# Editing an antibody against a GIY-YIG domain-containing protein

The target is a small GIY-YIG domain-containing protein. Its site is a largely helical surface, with adjoining loops and part of a strand, where positively charged side chains lie beside tryptophans.

Target sequence: MPARPTVYIMTNRPRGTLYVGVTGNLVRRVWEHRSHAMPGFTDRYNLEHLVWFEAHDRPGTAIQREKSLKRWRRQWKIELVEAHNPAWRDLWAQIAGP

Starting antibody Fv: VH: QVQLQESGPGLVKPSETLSLTCTVSGFSIKFAQWHWVRQAPGKGLEWLGVIEDDGSADYNTPFTSRLTISVDTSKNQFSLKLSSVTAADTAVYYCARAYGPYLDHWGQGTLVTVSS VL: EIVLTQSPDFQSVTPKEKVTITCRASQSAGNLLHWYQQKPDQSPKLLIKHATTLESGIPSRFSGSGSGTDFTLTINSLEAEDAATYYCQQTYGFPETFGQGTKLEIK

The predicted pose of the binder on its target:
Amino acid sequence: MPARPTVYIMTNRPRGTLYVGVTGNLVRRVWEHRSHAMPGFTDRYNLEHLVWFEAHDRPGTAIQREKSLKRWRRQWKIELVEAHNPAWRDLWAQIAGP
Amino acid sequence: QVQLQESGPGLVKPSETLSLTCTVSGFSIKFAQWHWVRQAPGKGLEWLGVIEDDGSADYNTPFTSRLTISVDTSKNQFSLKLSSVTAADTAVYYCARAYGPYLDHWGQGTLVTVSS
Amino acid sequence: EIVLTQSPDFQSVTPKEKVTITCRASQSAGNLLHWYQQKPDQSPKLLIKHATTLESGIPSRFSGSGSGTDFTLTINSLEAEDAATYYCQQTYGFPETFGQGTKLEIK
Repeated sequence: MPARPTVYIMTNRPRGTLYVGVTGNLVRRVWEHRSHAMPGFTDRYNLEHLVWFEAHDRPGTAIQREKSLKRWRRQWKIELVEAHNPAWRDLWAQIAGP
Repeated sequence: QVQLQESGPGLVKPSETLSLTCTVSGFSIKFAQWHWVRQAPGKGLEWLGVIEDDGSADYNTPFTSRLTISVDTSKNQFSLKLSSVTAADTAVYYCARAYGPYLDHWGQGTLVTVSS
Repeated sequence: EIVLTQSPDFQSVTPKEKVTITCRASQSAGNLLHWYQQKPDQSPKLLIKHATTLESGIPSRFSGSGSGTDFTLTINSLEAEDAATYYCQQTYGFPETFGQGTKLEIK
């Protein structure tokens, strides 16, 4: 799968703490979150579950989208996740294979 | 029941600061995003920026050096200051509420004229 | 930023007719495209949110359709009070932007 600029949301549990990020490499970035490869973030946030993502054609587009989403009120982000992932499944398996 | 009302001077001299306040009634400012939008005479709508109750704000790119949006939760108000104004800043200024990611309530608007 | 281009800029219309206004986005806006009505000397009023959802209190003759880059506002059986300027707005990407507006007048 070609790497695409991607906006994503991490959490620790359904309707839990939400983190919005953007990356050029979703698989590596989510792996870093899950593995606690970056001390400090891992200890404080414990946000290991990928619950939503959106691929974009260009980095600039993804950055504009991420900036908008970061300002969204918590309830709006919850509704976005539940519209696409009502069970709050961890989507890691979908992006990590083959 | 939610009402927004803009207030402030209708005339501002060039190079000075335009200052407006939006008073919110029938709804607590703590539970939505608050926006400023303007409309030059005979022109379309231009988004200026947004603020939340914690004071966090973002501004449209052309205004980042001149625009300040602030909030006073104790008065249920938020405000706009636009510095170094020119005739190009003459417009009707609207405050608006975002209870979802869209502007569901608007003030009546107030005309601000920039003139010597 | 996402540029929204409305068509037409202006339209003279006959009551009872169906009116269609389009909004084209320079890049995808998902379904975060909203429609506003502004009557002369009034503030804008939300008509349609999320491309297709009618705002409470808005007459059912208004409807919205589309997603991504192509969006349409439809007025079925135009009423005289629908003479106004219509704006689309995207809230998908920062900064938020409006289309240039479509002015409807009654013949």

Every structure and every reported effect here is computed rather than measured. Antibody residues are labelled heavy or light, and numbering is sequential along each chain.

In the starting model, the heavy chain meets target Lys67, Arg71, Trp72, Arg73 and Trp76. The light chain lies along the target helix bearing Gln64, Arg65, Lys67 and Ser68, and also reaches target Glu54, His56 and Trp72. Each variant is made from the best design so far, called the parent sequence.

## 1. Light p.Gly93Ser

Versus the parent sequence, the light p.Gly93Ser variant is predicted to be about as good a binder. Glycine and serine alike only graze target Gln64, Arg65 and Ser68 from CDR-L3. Light Tyr92 gains a backbone hydrogen bond to target Arg65, while light Gln27 loses its hydrogen bond to target Gln64, changes that may cancel. The edit is not kept.

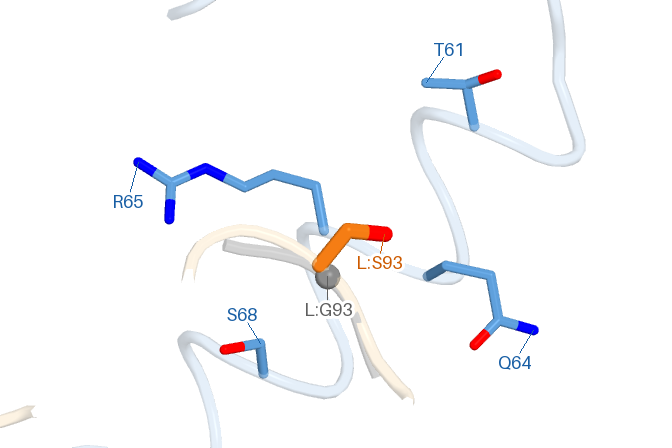
Light p.Gly93Ser, with the old side chain gray, the new one orange, and target Thr61, Gln64, Arg65 and Ser68 blue. Only one of the repeated predictions is pictured each time, with dashes for its possible hydrogen bonds; some don't hold up in repeat predictions, and the text doesn't count them.

## 2. Light p.Leu32Trp/p.Phe94Ser

For the light p.Leu32Trp/p.Phe94Ser variant, the predicted strength of binding shrinks sharply. In the parent sequence, light Leu32 in CDR-L1 rests against target Trp72, while light Phe94 in CDR-L3 lies against target Lys67 and shares a backbone-to-backbone hydrogen bond with target Gln64. The variant cannot be placed reliably on the target. Crowding by tryptophan, loss of the phenyl ring, or both could be responsible. Neither edit is kept.

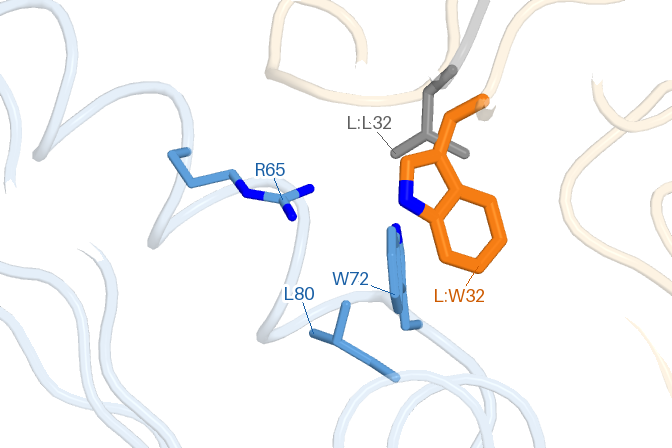
Light p.Leu32Trp beside target Arg65, Trp72 and Leu80.

## 3. Heavy p.Pro101Ser

If heavy p.Pro101Ser is introduced, binding is expected to weaken greatly. This CDR-H3 proline nestles against target Trp72 and Trp76, but the serine variant gives no dependable model of the complex. Proline stiffens a loop and offers a nonpolar ring to aromatic faces, and a flexible, polar serine plausibly sacrifices both benefits. Proline stays.

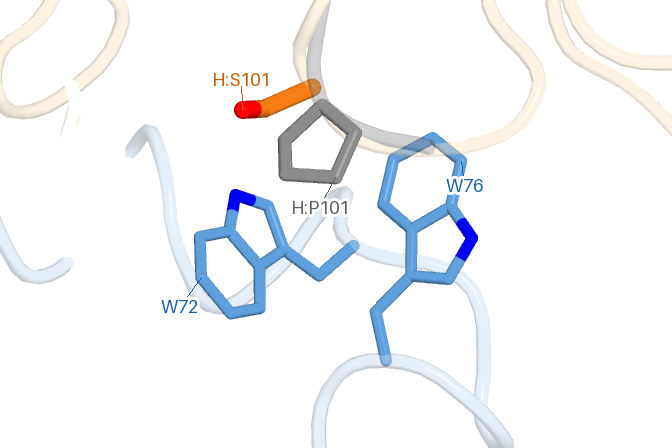
Heavy p.Pro101Ser, laid onto the earlier design's pose, with target Trp72 and Trp76.

## 4. Heavy p.Glu52Tyr

The heavy p.Glu52Tyr variant is set against the parent sequence, and its computed binding is far inferior. Heavy Glu52 in CDR-H2 forms a salt bridge with target Arg71, which heavy Val50, Ser56 and Asp58 also surround. The variant's contacts are uncertain, but a bulky neutral ring probably fits poorly where a carboxylate meets that arginine. The edit is dropped.

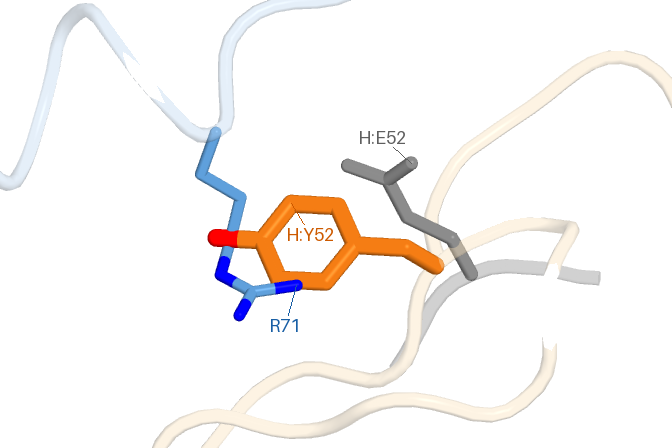
Heavy p.Glu52Tyr, overlaid on the earlier design's pose, with target Arg71.

## 5. Heavy p.Phe31Asp

When heavy p.Phe31Asp is introduced into the parent sequence, predicted binding improves. The CDR-H1 phenylalanine only brushes target Arg73, whereas the aspartate makes a backbone hydrogen bond to it. No salt bridge appears, so charge need not be the explanation. Removing a large, little-used hydrophobic ring may simply let the loop settle better. The edit is carried forward.

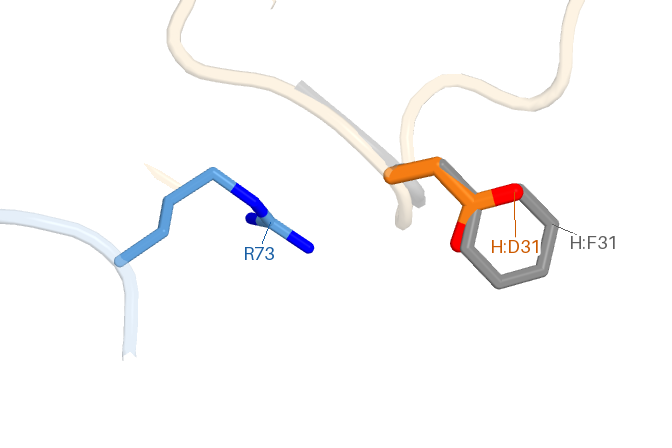
Heavy p.Phe31Asp beside target Arg73.

## 6. Light p.Gly30Ser

Given light p.Gly30Ser, the antibody is expected to bind the target much as before. Neither glycine nor serine makes a lasting target contact from this CDR-L1 position, so the added hydroxyl apparently has nothing to engage. The parent sequence is unchanged.

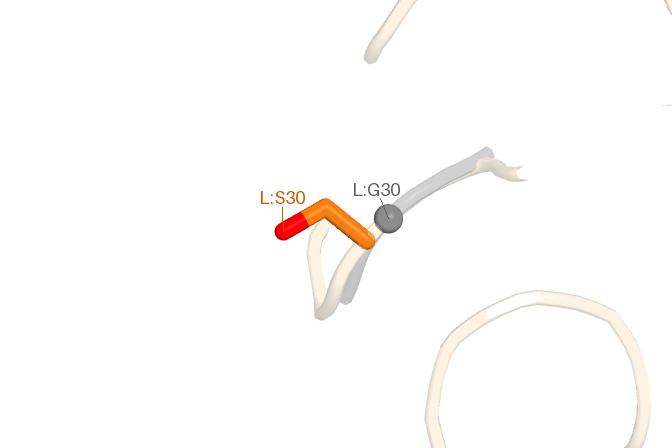
Light p.Gly30Ser, with no target residue near enough to be drawn.

## 7. Heavy p.Ala32Lys/p.Ser56Tyr

Versus the parent sequence, the heavy p.Ala32Lys/p.Ser56Tyr variant is predicted to be much the weaker binder. Beforehand, heavy Ala32 in CDR-H1 makes a backbone hydrogen bond to target Arg73, and heavy Ser56 in CDR-H2 hydrogen-bonds to target Arg71 through backbone and side chain. Afterwards, no trustworthy arrangement emerges. Lysine could repel the basic site and tyrosine could crowd target Arg71, but their effects cannot be separated. Both are discarded.

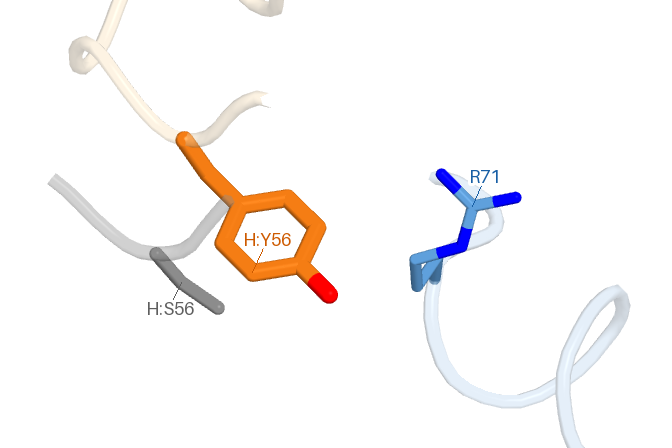
Heavy p.Ser56Tyr beside target Arg71.

## 8. Heavy p.Ala32Ser/light p.Leu32Tyr

For the heavy p.Ala32Ser/light p.Leu32Tyr variant, modelled binding strength falls steeply. The parent sequence has heavy Ala32 making its backbone hydrogen bond to target Arg73 and light Leu32 touching target Trp72. The variant's placement is too uncertain to assign new contacts. Tyrosine may be too large beside the target tryptophan, though the serine could also disturb CDR-H1. Neither edit goes forward.

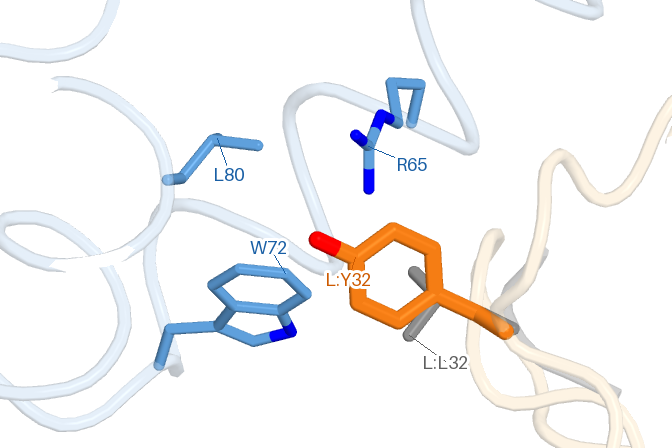
Light p.Leu32Tyr with target Arg65, Trp72 and Leu80.

## 9. Heavy p.Glu52Asp/p.Tyr99Asn

If heavy p.Glu52Asp/p.Tyr99Asn is introduced, binding is predicted to improve. In the current parent sequence, heavy Glu52 merely leans on target Arg71. The shorter aspartate restores the salt bridge, and neighbouring heavy Asp53 gains one with target Arg73. In CDR-H3, heavy Tyr99 makes a backbone hydrogen bond to target Trp76, whereas asparagine scarcely reaches it.

Better charge pairing may outweigh the lost bond, but neither edit is tested alone, so the gain belongs to the pair. Both are carried forward.

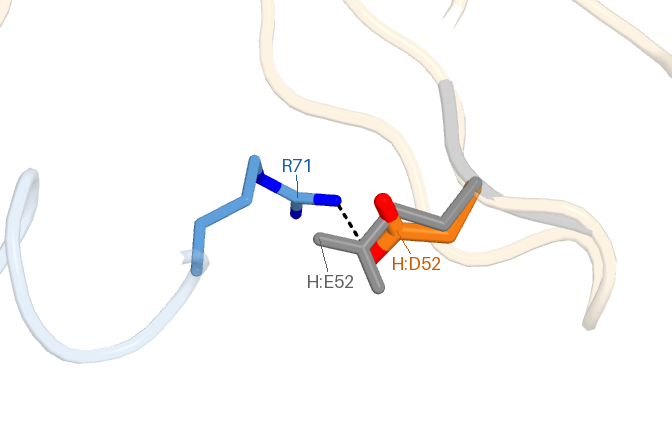
Heavy p.Glu52Asp beside target Arg71.

## 10. Heavy p.Asp58Ser/light p.Gly93Leu

The heavy p.Asp58Ser/light p.Gly93Leu variant is set against the parent sequence, and its predicted binding is inferior. Heavy Asp58 in CDR-H2 forms salt bridges with target Lys67 and Arg71. Serine still touches that arginine and hydrogen-bonds to it, but cannot pair charges. Light Leu93 packs against target Thr61, Gln64 and Arg65, where glycine offers little, yet light Thr91 loses its backbone hydrogen bond to target Ser68. The extra packing seemingly fails to repay the polar losses, and both edits are dropped.

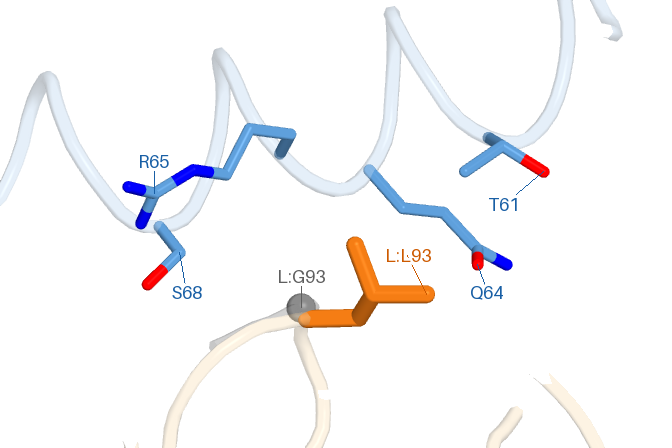
Light p.Gly93Leu with target Thr61, Gln64, Arg65 and Ser68.

## 11. Light p.Tyr92Phe

When light p.Tyr92Phe is introduced into the parent sequence, computed binding holds roughly steady. Removing the hydroxyl costs this CDR-L3 residue its hydrogen bond to target Glu54, but the ring still lies against target Glu54, His56 and Arg65. This suggests that the hydroxyl adds little to what the ring provides. Tyrosine is retained.

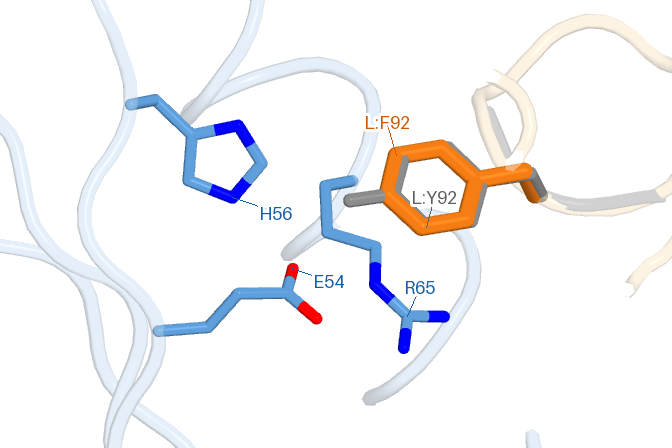
Light p.Tyr92Phe with target Glu54, His56 and Arg65.

## 12. Light p.Leu32Phe

If the antibody is given light p.Leu32Phe, it is expected to bind the target far worse. Leucine contacts target Trp72, while phenylalanine also reaches target Arg65 and Leu80, and light Tyr92 gains a backbone hydrogen bond to target Arg65. These added contacts do not explain the decline. The ring may strain the fit, which would agree with the tryptophan and tyrosine variants here, although those carry other edits. Phenylalanine is rejected.

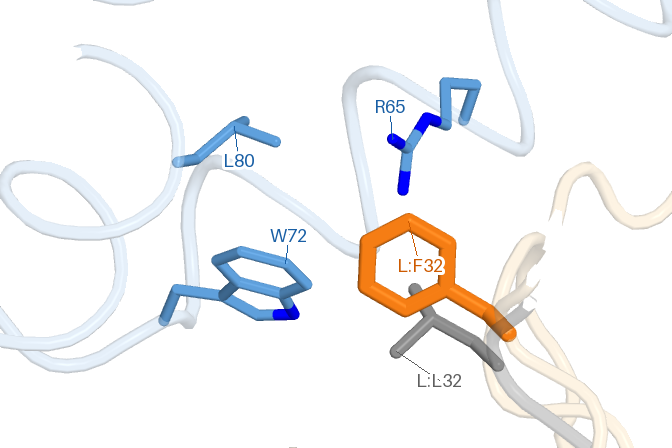
Light p.Leu32Phe with target Arg65, Trp72 and Leu80.

## 13. Light p.Phe94Tyr

Versus the parent sequence, the light p.Phe94Tyr variant is modelled as a comparable binder. Either ring lies against target Lys67, and the backbone hydrogen bond with target Gln64 survives. The added hydroxyl finds no evident partner, so it probably contributes little. Phenylalanine stays.

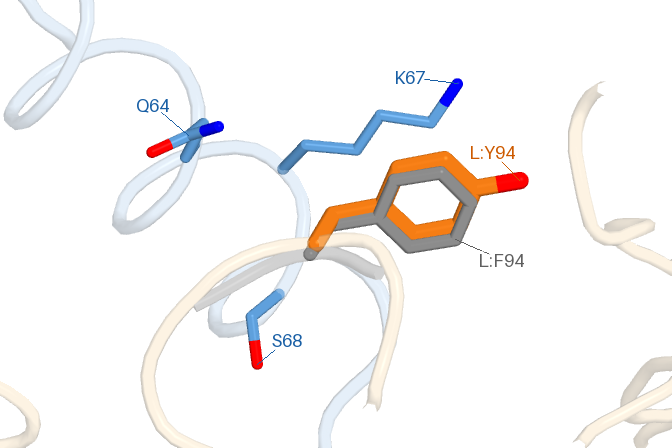
Light p.Phe94Tyr with target Gln64, Lys67 and Ser68.

## 14. Light p.Leu32Val

For the light p.Leu32Val variant, the predicted strength of binding grows. Valine keeps leucine's contact with target Trp72, and light Tyr92 gains backbone hydrogen bonds to target Arg65 and Ser68. A smaller nonpolar side chain may let CDR-L3 seat better on the helix. The bond to target Arg65 is unlikely to be the whole reason, since it also appears in variants 1 and 12 without benefit. Valine is carried forward.

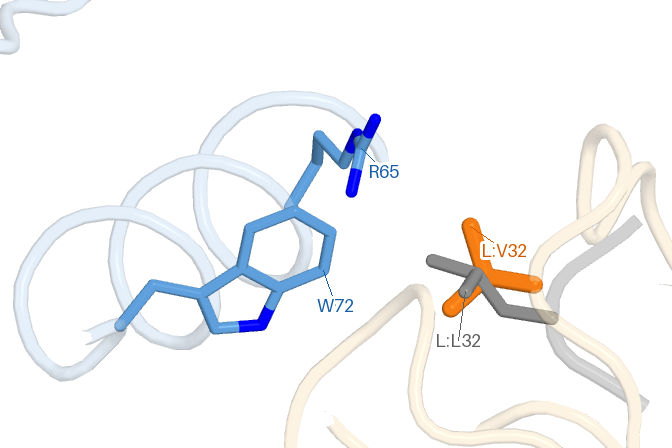
Light p.Leu32Val beside target Arg65 and Trp72.

## 15. Heavy p.Gln33Glu/p.Gly100Leu

If heavy p.Gln33Glu/p.Gly100Leu is introduced, binding is expected to weaken severely. Heavy Gln33 in CDR-H1 hydrogen-bonds to the backbone of target Arg71 and rests against target Arg73 and Trp76. Glutamate forms a salt bridge with target Arg71 and still touches target Arg73, but gives up the backbone bond and the tryptophan contact. In CDR-H3, heavy Leu100 presses against target Trp76, which glycine only skims.

Meanwhile, heavy Asp52 and Asp53 lose their salt bridges with target Arg71 and Arg73. The new acid may compete with existing partners, or leucine may displace the loops. Neither edit is kept.

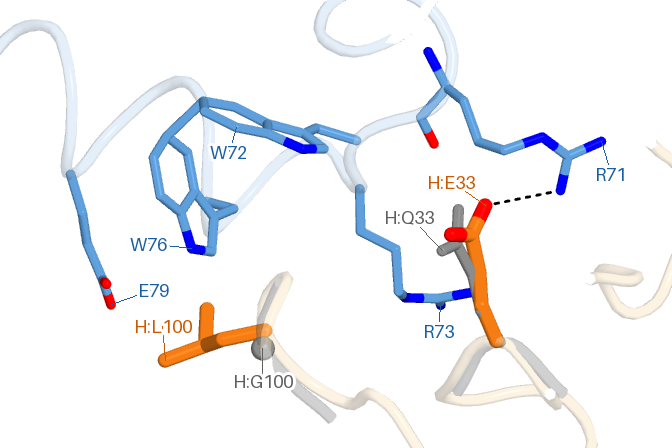
Heavy p.Gln33Glu/p.Gly100Leu with target Arg71, Trp72, Arg73, Trp76 and Glu79.

## 16. Heavy p.Asp31Arg/light p.Phe94Tyr

The heavy p.Asp31Arg/light p.Phe94Tyr variant is set against the parent sequence, and its predicted binding is nearly indistinguishable. By now heavy Asp31 only grazes target Arg73, as does the arginine replacing it, and heavy Asp52 gains a salt bridge with that target residue. Light Tyr94 preserves the contacts with target Gln64 and Lys67. Since the light edit is neutral alone in variant 13, charge at heavy position 31 appears to matter little. The parent sequence stands.

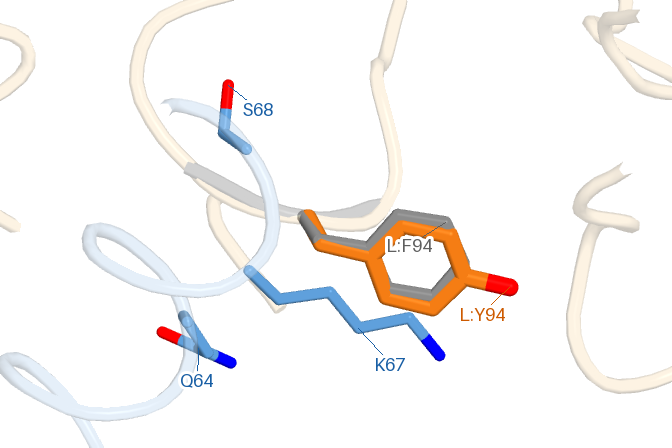
Light p.Phe94Tyr beside target Gln64, Lys67 and Ser68.

## What the target wants from a binder

The best design is variant 14, which carries heavy p.Phe31Asp/p.Glu52Asp/p.Tyr99Asn and light p.Leu32Val. It is predicted to bind far better than the starting antibody, and its interface is modelled with confidence.

Final sequence: VH: QVQLQESGPGLVKPSETLSLTCTVSGFSIKDAQWHWVRQAPGKGLEWLGVIDDDGSADYNTPFTSRLTISVDTSKNQFSLKLSSVTAADTAVYYCARANGPYLDHWGQGTLVTVSS VL: EIVLTQSPDFQSVTPKEKVTITCRASQSAGNVLHWYQQKPDQSPKLLIKHATTLESGIPSRFSGSGSGTDFTLTINSLEAEDAATYYCQQTYGFPETFGQGTKLEIK

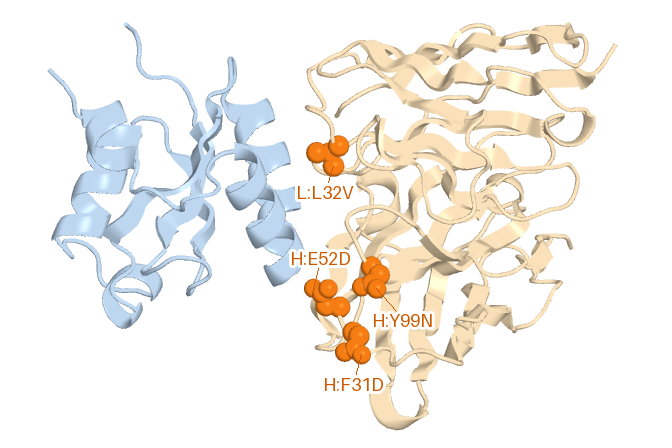
The whole final complex, with the target pale blue, the antibody pale orange, and side chains that differ from the start as orange spheres.

The predictions favor short acidic side chains in CDR-H2: heavy Asp52 for target Arg71, heavy Asp53 for target Arg73, and heavy Asp58 for target Lys67 and Arg71. Heavy Gln33 and Ser56 add neutral hydrogen bonds to target Arg71. Placement seems to matter more than net charge, and heavy position 31 tolerates either sign.

At the target's tryptophans, they favor compact nonpolar residues, with heavy Pro101 against target Trp72 and Trp76 and light Val32 against target Trp72. Along the helix, either phenylalanine or tyrosine serves at light positions 92 and 94, supported by backbone hydrogen bonds from CDR-L3.

They disfavor aromatic rings at light position 32, tyrosine at heavy position 52, serine at heavy position 101, and combinations that add packing at the expense of established salt bridges.